Interviewer: One tryptophan stands out on this target, a broad aromatic surface on a strand beside a glycine-containing loop. The target is a 2Fe-2S iron-sulfur cluster binding domain-containing protein from a Deltaproteobacteria bacterium, and its sequence is MPEVNPDAEFKVHLINEQEGIDLVITTFVGEPVLDAADRQGLALPYSCRNGGCTICAGKLLSGEAEMGDQYVLEPEQIAAGFRLLCCAWVTSDATIITHQNDAVS

Interviewer: The binder is a nanobody, numbered straight along its chain, and the starting design is QVQLQESGGGSVQAGGSLKLSCAASGRTISNYNMGWFRQAPGQDREFVATIYFFGRTAYADSVKGRFTISRDNAKNTGYLQMNSLKPEDTAVYYCAAGRHGRVKDENAYDYWGQGTQVTVSS

Backbone model:
Amino acid sequence: MPEVNPDAEFKVHLINEQEGIDLVITTFVGEPVLDAADRQGLALPYSCRNGGCTICAGKLLSGEAEMGDQYVLEPEQIAAGFRLLCCAWVTSDATIITHQNDAVS
Amino acid sequence: QVQLQESGGGSVQAGGSLKLSCAASGRTISNYNMGWFRQAPGQDREFVATIYFFGRTAYADSVKGRFTISRDNAKNTGYLQMNSLKPEDTAVYYCAAGRHGRVKDENAYDYWGQGTQVTVSS
């Protein structure tokens, strides 16, 4: 079985000018961006938290991210950078625009 | 609102095997990391293994090569296969599920089972 370094950390730059967001959070391997933001004092939007809606959507501008089970983003939207932040974790340092529910549709 | 229930504990002789199960109810936890911790009498609870929501795994050094963690998201259940058991593995084993922090840290887990006893005699 391949092992992961569970002590790895990533820096995620969260931005959204309309919401007044411009800050860097620390994320850990396997930690969804939503959850990492929450524990660091930034409440990002969500509803289902299980990949069934786009309320938590963000857009990846740089870096890499994986998602768990999700049922609402099409391959083209994922290729454009959209991620459901409630079930996405980064695998590199990254920059993400938050509050992308309207943009993804 | 998630309840975790361990099963499969018991007594075995050294060298034996046991398979623990952790059934989740209340909500689907396929997007959670699932972990196992253990606590021997008089000791702090210690990390054993985690399986991430994306399927990869991490193990404590003391169990590598002997224990295998897995999950079946369709059954909302995690498993810990324990082989080549030693008396030092005797402990109450706890299943946990979470989305925060580092997976070896208890604070990464929001939900905990009640524990199942594993006893390994020489």
């Amino acid at each position: 079985m391949p092992e992961v370094n569970p002590d790895a950390e990533f820096k995620v730059h969260l931005i959204n000018e309309q919401e007044g967001i411009d800050l860097v959070i620390t994320t850990f391997v396997g930690e969804p961006v939503l959850d990492a933001a929450d524990r660091q004092g930034l409440a990002l939007p969500y509803s289902c938290r299980n990949g069934g809606c786009t309320i938590c959507a963000g857009k990846l501008l740089s870096g890499e991210a994986e998602m768990g089970d999700q049922y609402v983003l099409e391959p083209e939207q994922i290729a454009a950078g959209f991620r459901l932040l409630c079930c996405a974790w980064v695998t590199s340092d990254a920059t993400i625009i938050t509050h992308q529910n309207d943009a993804v549709s | 609102q998630v309840q975790l229930q361990e099963s499969g504990g018991g007594s075995v002789q050294a060298g034996g095997s046991l398979k623990l199960s952790c059934a989740a109810s209340g909500r689907t936890i396929s997007n959670y990391n699932m972990g196992w911790f253990r606590q021997a009498p008089g000791q702090d609870r210690e990390f054993v293994a985690t399986i991430y929501f994306f399927g990869r795994t991490a193990y404590a050094d003391s169990v590598k090569g002997r224990f295998t963690i897995s999950r079946d998201n369709a059954k909302n259940t995690g498993y810990l296969q324990m082989n080549s058991l030693k008396p030092e593995d005797t402990a109450v084993y706890y299943c946990a599920a979470g989305r925060h922090g580092r997976v070896k840290d208890e604070n990464a887990y929001d939900y905990w089972g009640q524990g199942t006893q594993v006893t390994v005699s020489s």

Interviewer: How does it meet that tryptophan?

Designer: The tryptophan is the target's W89. In the starting model, the binder's F53 and F54, both in CDR2, pack against it and against the target's G30. Nearby, CDR2 runs along the target's first residues, with T57 pairing backbone to backbone with V4. CDR3 reaches F28, E31 and P6. All of this is computed: the structures and the binding outcomes are estimates from predicted interfaces, and nothing here has been measured.

Interviewer: Start in CDR3, then. K104 packs on the target's P6. What does K104R do?

Designer: It is expected to be a stronger binder, and it becomes the best design so far. R104 still packs on P6 and adds a salt bridge with the target's D7. Arginine keeps the positive charge and spreads it over a larger group, which probably helps it reach that acid. T57 also gains a backbone pairing with P2.

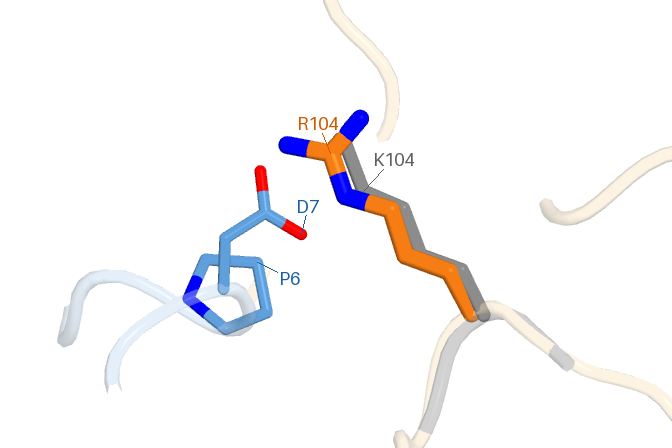
K104R, with the old side chain in gray, the new one in orange and the target's P6 and D7 in blue. Dashes in these pictures mark polar contacts in a single prediction; the description keeps to bonds found in a majority of the models.

Interviewer: Now CDR1. N31 uses its side chain to hydrogen-bond to the backbone of the target's D69. What about N31F?

Designer: That change is predicted to be harmful, by a large margin, so K104R remains the best design so far. The model no longer places F31 with any confidence. A likely reason is that phenylalanine's side chain cannot form the hydrogen bond that asparagine's does.

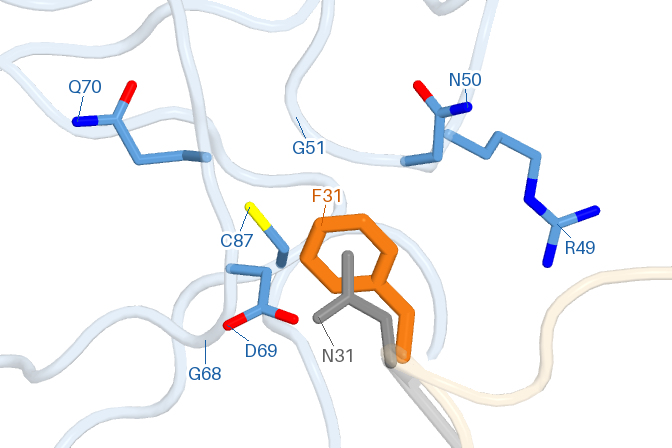
N31F laid onto the earlier design's pose, near the target's D69, G68 and Q70.

Interviewer: The next design pairs T57S in CDR2 with G101D in CDR3. G101 makes a backbone hydrogen bond to the target's E31.

Designer: The pair underperforms in silico, and badly; it is not carried forward. Neither new residue settles into a trustworthy position. One suspicion is that D101 brings a negative charge close to the acidic E31, but with two changes made together, the loss cannot be pinned on either.

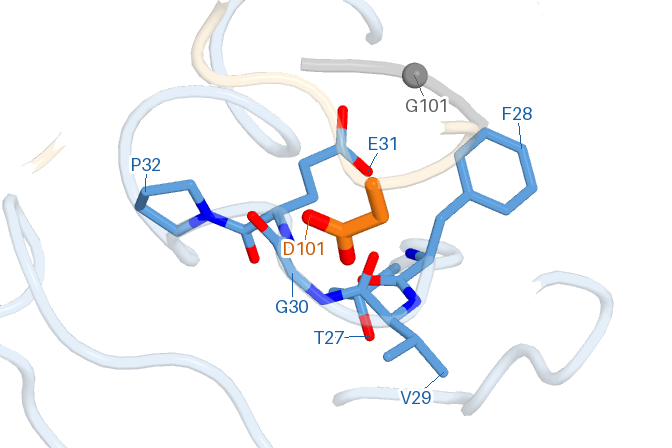
G101D laid onto the earlier design's pose, near the target's F28, G30 and E31.

Interviewer: The same glycine can be changed by itself. What does G101P do?

Designer: It outperforms the previous best in silico by a wide margin and takes its place. The backbone hydrogen bond to E31 is gone, and P101 instead packs on the target's F28 and E31. Proline offers a nonpolar surface that glycine lacks, which plausibly suits F28. The gain comes despite some lost CDR2 contacts: Y52 with G30, and F53 with P32 and G68.

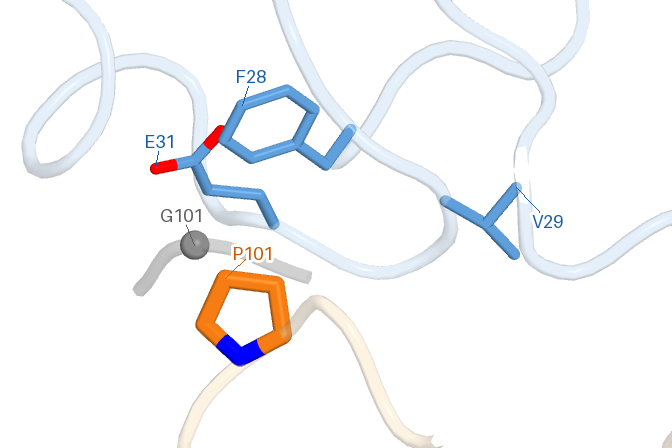
G101P beside the target's F28, V29 and E31.

Interviewer: Back to the tryptophan. F53 now packs on W89, and F54 on both W89 and G30. Suppose the design carries F53L and F54W.

Designer: It is expected to be a much weaker binder, and the G101P design stays in front. The model loses confidence in both side chains. Leucine gives up the aromatic ring facing W89, while tryptophan is bulkier than the phenylalanine it replaces; either could be the problem, and this design cannot say which.

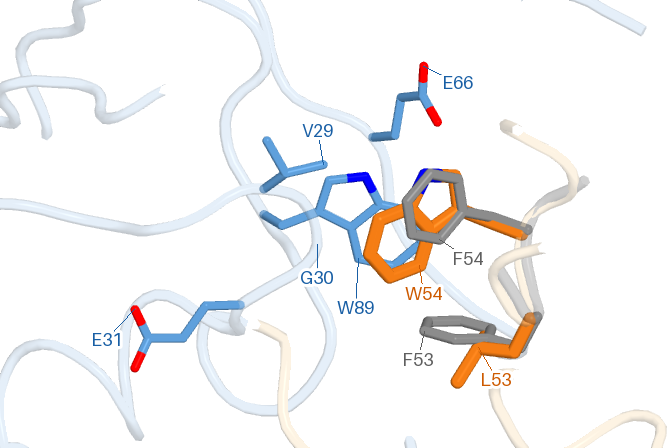
F53L and F54W laid onto the earlier design's pose, near the target's W89, G30 and V29.

Interviewer: Another pair keeps a ring at 53: F53Y with R56Q. R56, also in CDR2, packs on the target's P2 and V4 and forms a salt bridge with E66.

Designer: The combination is predicted to be strongly deleterious and is dropped. Neither Y53 nor Q56 has a dependable placement. Tyrosine adds a polar hydroxyl to a ring that sits against W89, and glutamine has no charge for E66. Those are possible causes, not separable ones.

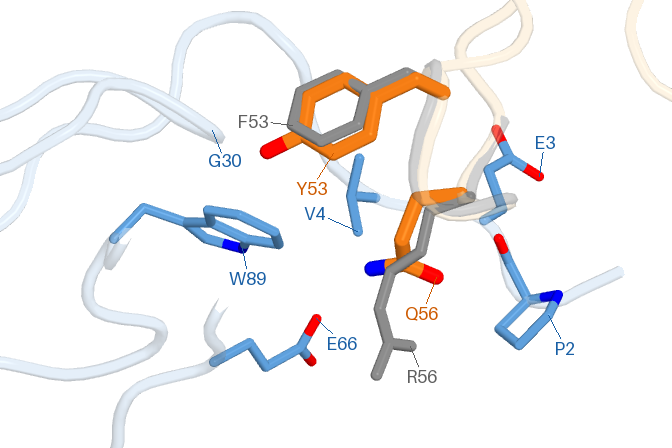
F53Y and R56Q laid onto the earlier design's pose, near the target's W89, E66, P2 and V4.

Interviewer: What if F53L comes with Y52A instead? Y52 is the CDR2 residue packing on the target's V4 and V29.

Designer: In silico it underperforms by a large margin, so the best design so far is unchanged. Both positions lose their confident contacts. Alanine is far smaller than tyrosine and probably cannot cover V4 and V29, while leucine again removes the ring at 53. The two effects remain tangled.

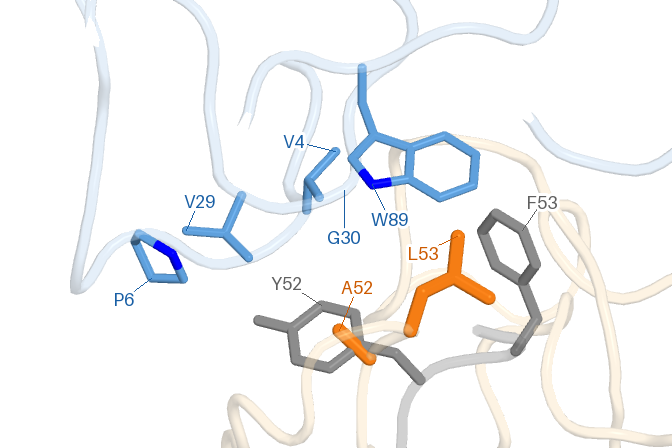
Y52A and F53L near the target's V4, V29 and W89.

Interviewer: And F53M together with Y59L? Y59 sits at the far end of CDR2, packing on the target's E3.

Designer: This, too, is expected to be a far weaker binder, and it goes no further. M53 and L59 both lack a reliable pose. Methionine is nonpolar but has no ring to lay against W89, which may matter; the change at 59 clouds that reading.

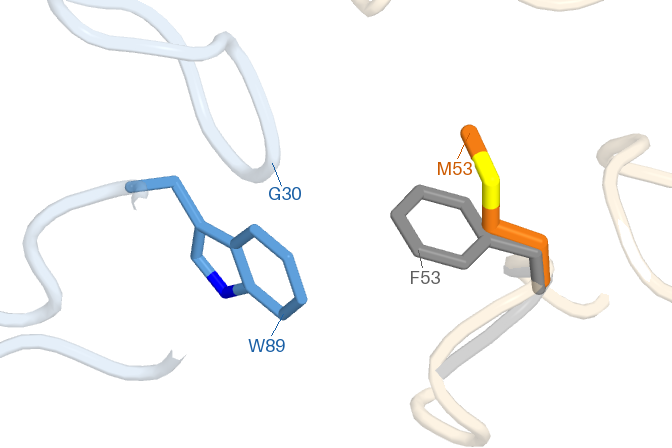
F53M laid onto the earlier design's pose, near the target's G30 and W89.

Interviewer: R56 returns, this time as R56G, paired with H100L in CDR3. H100 has no steady contact with the target.

Designer: The pair is predicted to be beneficial, and it becomes the best design so far. G56 only grazes P2 and V4, and the salt bridge with E66 disappears. L100 has no steady contact either. Elsewhere, F53 regains G30, F54 adds V29, and the side chain of T57 hydrogen-bonds to the backbone of P2, while Y59 loses most of its hold on E3. Perhaps the smaller residue at 56 lets CDR2 sit better, but the contacts do not show which change earns the gain. They do suggest that losing the E66 salt bridge is tolerable here.

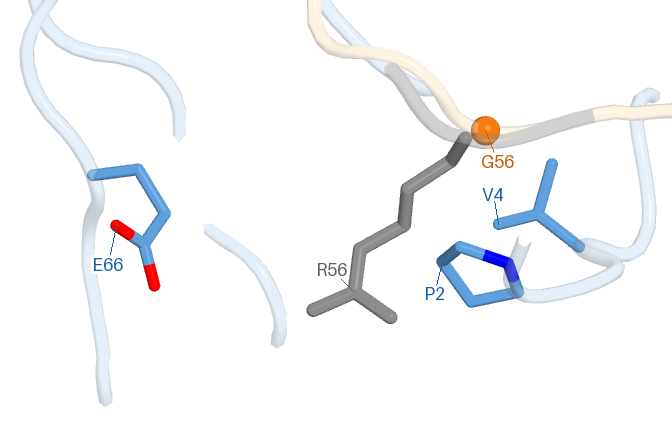
R56G near the target's P2, V4 and E66.

Interviewer: R102, in CDR3, packs on the target's F28. What happens with R102E?

Designer: It is predicted to be severely harmful, and the previous best holds. Oddly, E102 still packs on F28, so the listed contact does not explain the drop. Charge might: the swap puts a negative group in a region where the target has acids such as E31 and E9, and in the starting design R102 forms a salt bridge with E9.

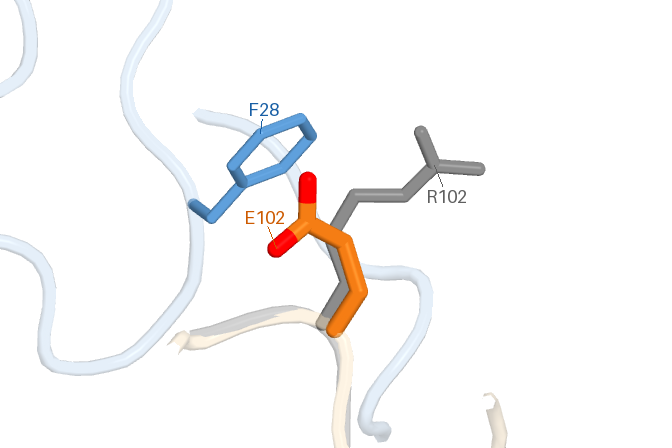
R102E beside the target's F28.

Interviewer: At the tryptophan again, F54 now packs on V29, G30 and W89. The design combines F54L with Y59M.

Designer: It is expected to bind much more weakly, and it is set aside. Neither new side chain is placed confidently. Y59 is barely in contact with E3 beforehand, so the loss of the ring at 54 looks the likelier cause, though this pair does not prove it.

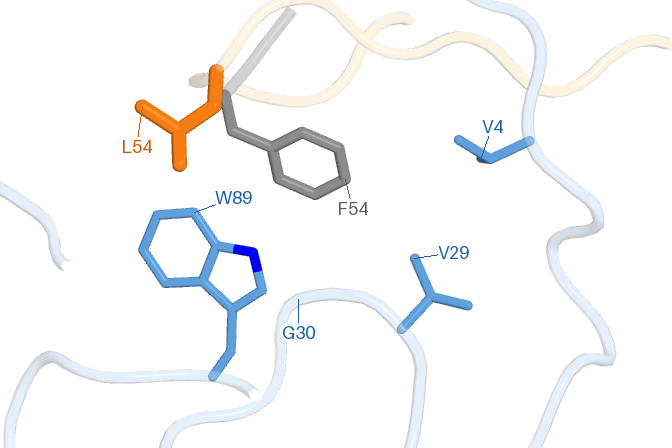
F54L laid onto the earlier design's pose, near the target's V29, G30 and W89.

Interviewer: What if CDR3 goes back to its original residues at two positions, P101G and R104K?

Designer: That underperforms in silico by a wide margin, and the best design so far keeps both P101 and R104. G101 hardly meets F28 and E31. K104 keeps P6 and the salt bridge with D7 but no longer packs on D7. T57 also loses its side-chain hydrogen bond to P2, although F54 picks up V4. The smaller nonpolar surface at 101 is a reasonable suspect, but the two reversals are not tested apart here.

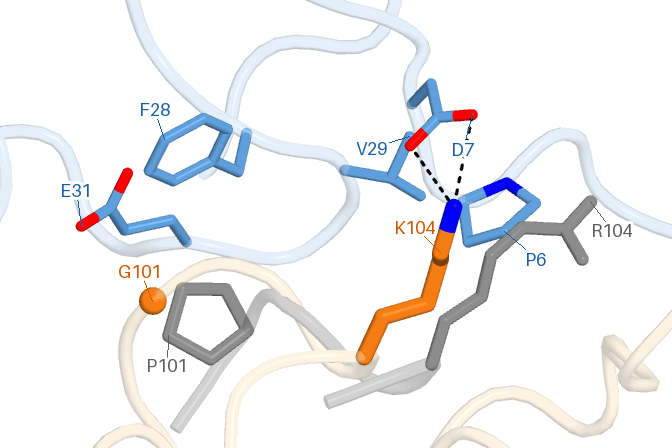
P101G and R104K near the target's F28, E31, P6 and D7.

Interviewer: Then take F54L with nothing else changed.

Designer: Alone, it is still predicted to be strongly deleterious, so F54 stays. L54 has no confident pose against V29, G30 or W89. Leucine is nonpolar too, which suggests that greasiness alone is not enough and the aromatic ring matters. This also shows that F54L is sufficient to sink its earlier pairing with Y59M.

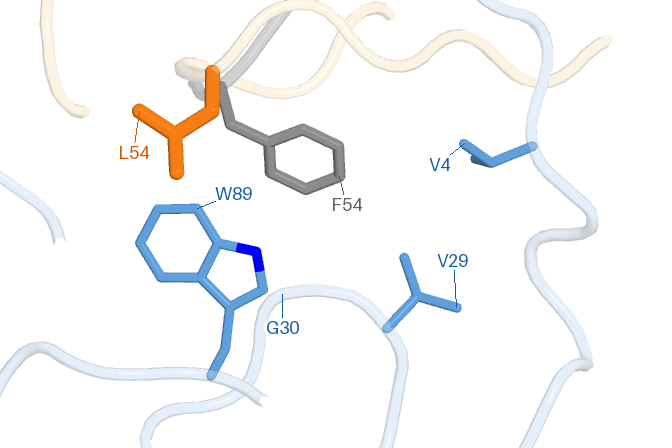
F54L as a single change, laid onto the earlier design's pose, near the target's V29, G30 and W89.

Interviewer: And F54T, a small, partly polar side chain at that spot?

Designer: It is expected to be a far weaker binder and is not kept. The model cannot place T54 reliably. Threonine has neither the ring nor the size to replace phenylalanine's contacts with W89 and its neighbors.

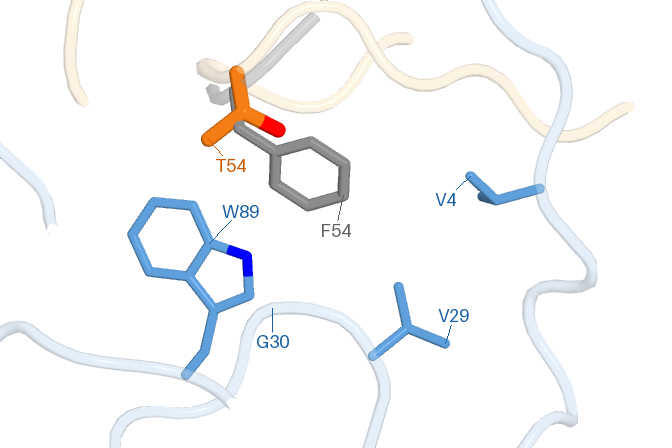
F54T laid onto the earlier design's pose, near the target's V29, G30 and W89.

Interviewer: T57S comes back, now alone. T57 packs on the target's M1, pairs with P2 and V4 through its backbone, and hydrogen-bonds to P2 with its side chain.

Designer: By itself the change is predicted to be neutral, so the best design so far keeps T57. S57 loses the M1 packing and the side-chain hydrogen bond, but retains the backbone pairing with P2 and V4, which probably carries most of the position's value. That shifts suspicion for the earlier T57S and G101D failure toward G101D, with the caution that the surrounding design differs.

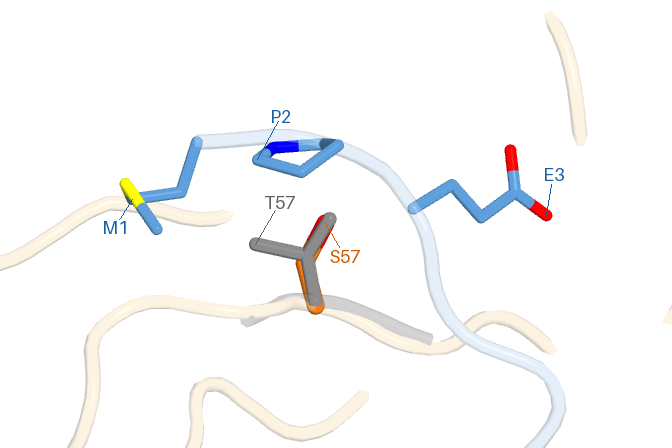
T57S near the target's M1, P2 and E3.

Interviewer: What about I51Y with F54H? I51 is the CDR2 residue that packs on M1.

Designer: The pair is predicted to be very harmful and is rejected. Neither Y51 nor H54 has a dependable pose. Histidine is aromatic but smaller and more polar than phenylalanine, which may suit W89 poorly; the larger residue at 51 could also contribute.

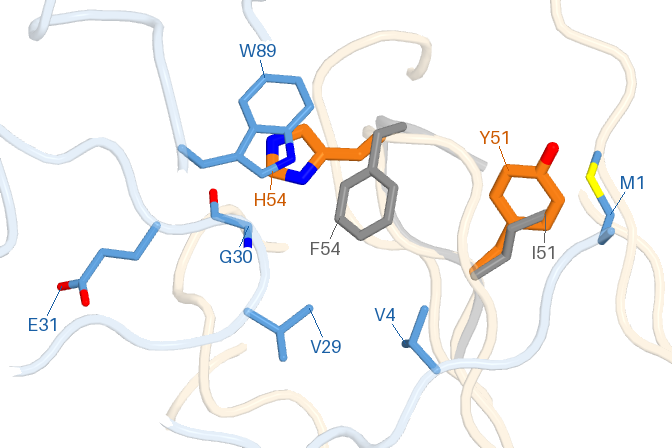
I51Y and F54H laid onto the earlier design's pose, near the target's M1, V29 and W89.

Interviewer: So which design finishes ahead?

Designer: The one carrying K104R, G101P, R56G and H100L, which is predicted to be a far stronger binder than the starting design. Its sequence is QVQLQESGGGSVQAGGSLKLSCAASGRTISNYNMGWFRQAPGQDREFVATIYFFGGTAYADSVKGRFTISRDNAKNTGYLQMNSLKPEDTAVYYCAAGRLPRVRDENAYDYWGQGTQVTVSS

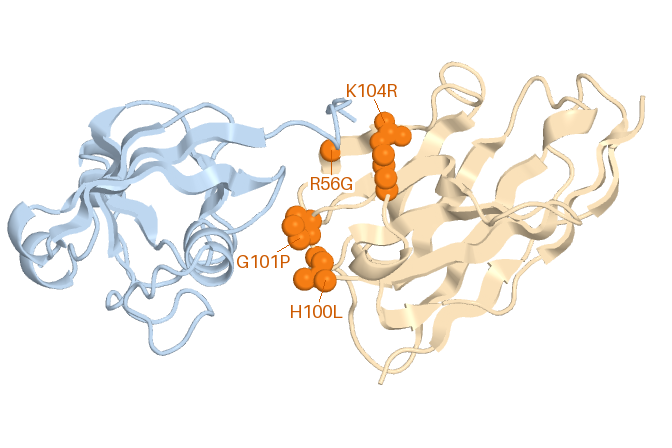
The whole final complex, with the target in pale blue, the binder in pale orange and the side chains that differ from the start as orange spheres.

Interviewer: What, then, does this target want from a binder?

Designer: The predictions favor an aromatic, nonpolar patch in CDR2 facing W89, G30 and V29. Phenylalanine at 54 has the clearest support, since leucine and threonine each fail alone. Phenylalanine at 53 looks equally worth keeping, but its replacements are only ever tested in pairs. Beside them, Y52 covers V4 and V29, and position 57 needs its backbone pairing with P2 and V4 more than it needs threonine specifically.

Interviewer: And outside CDR2?

Designer: In CDR3, proline at 101 suits F28 and E31, and a positive charge suits the acidic surroundings: arginine at 102, and at 104, where arginine is predicted to be better than lysine beside D7. In CDR1, N31 is best left polar. What to avoid is a negative charge at 102, and probably at 101, along with nonaromatic replacements at 54. Glycine at 56 is acceptable alongside leucine at 100, though their separate effects remain unknown.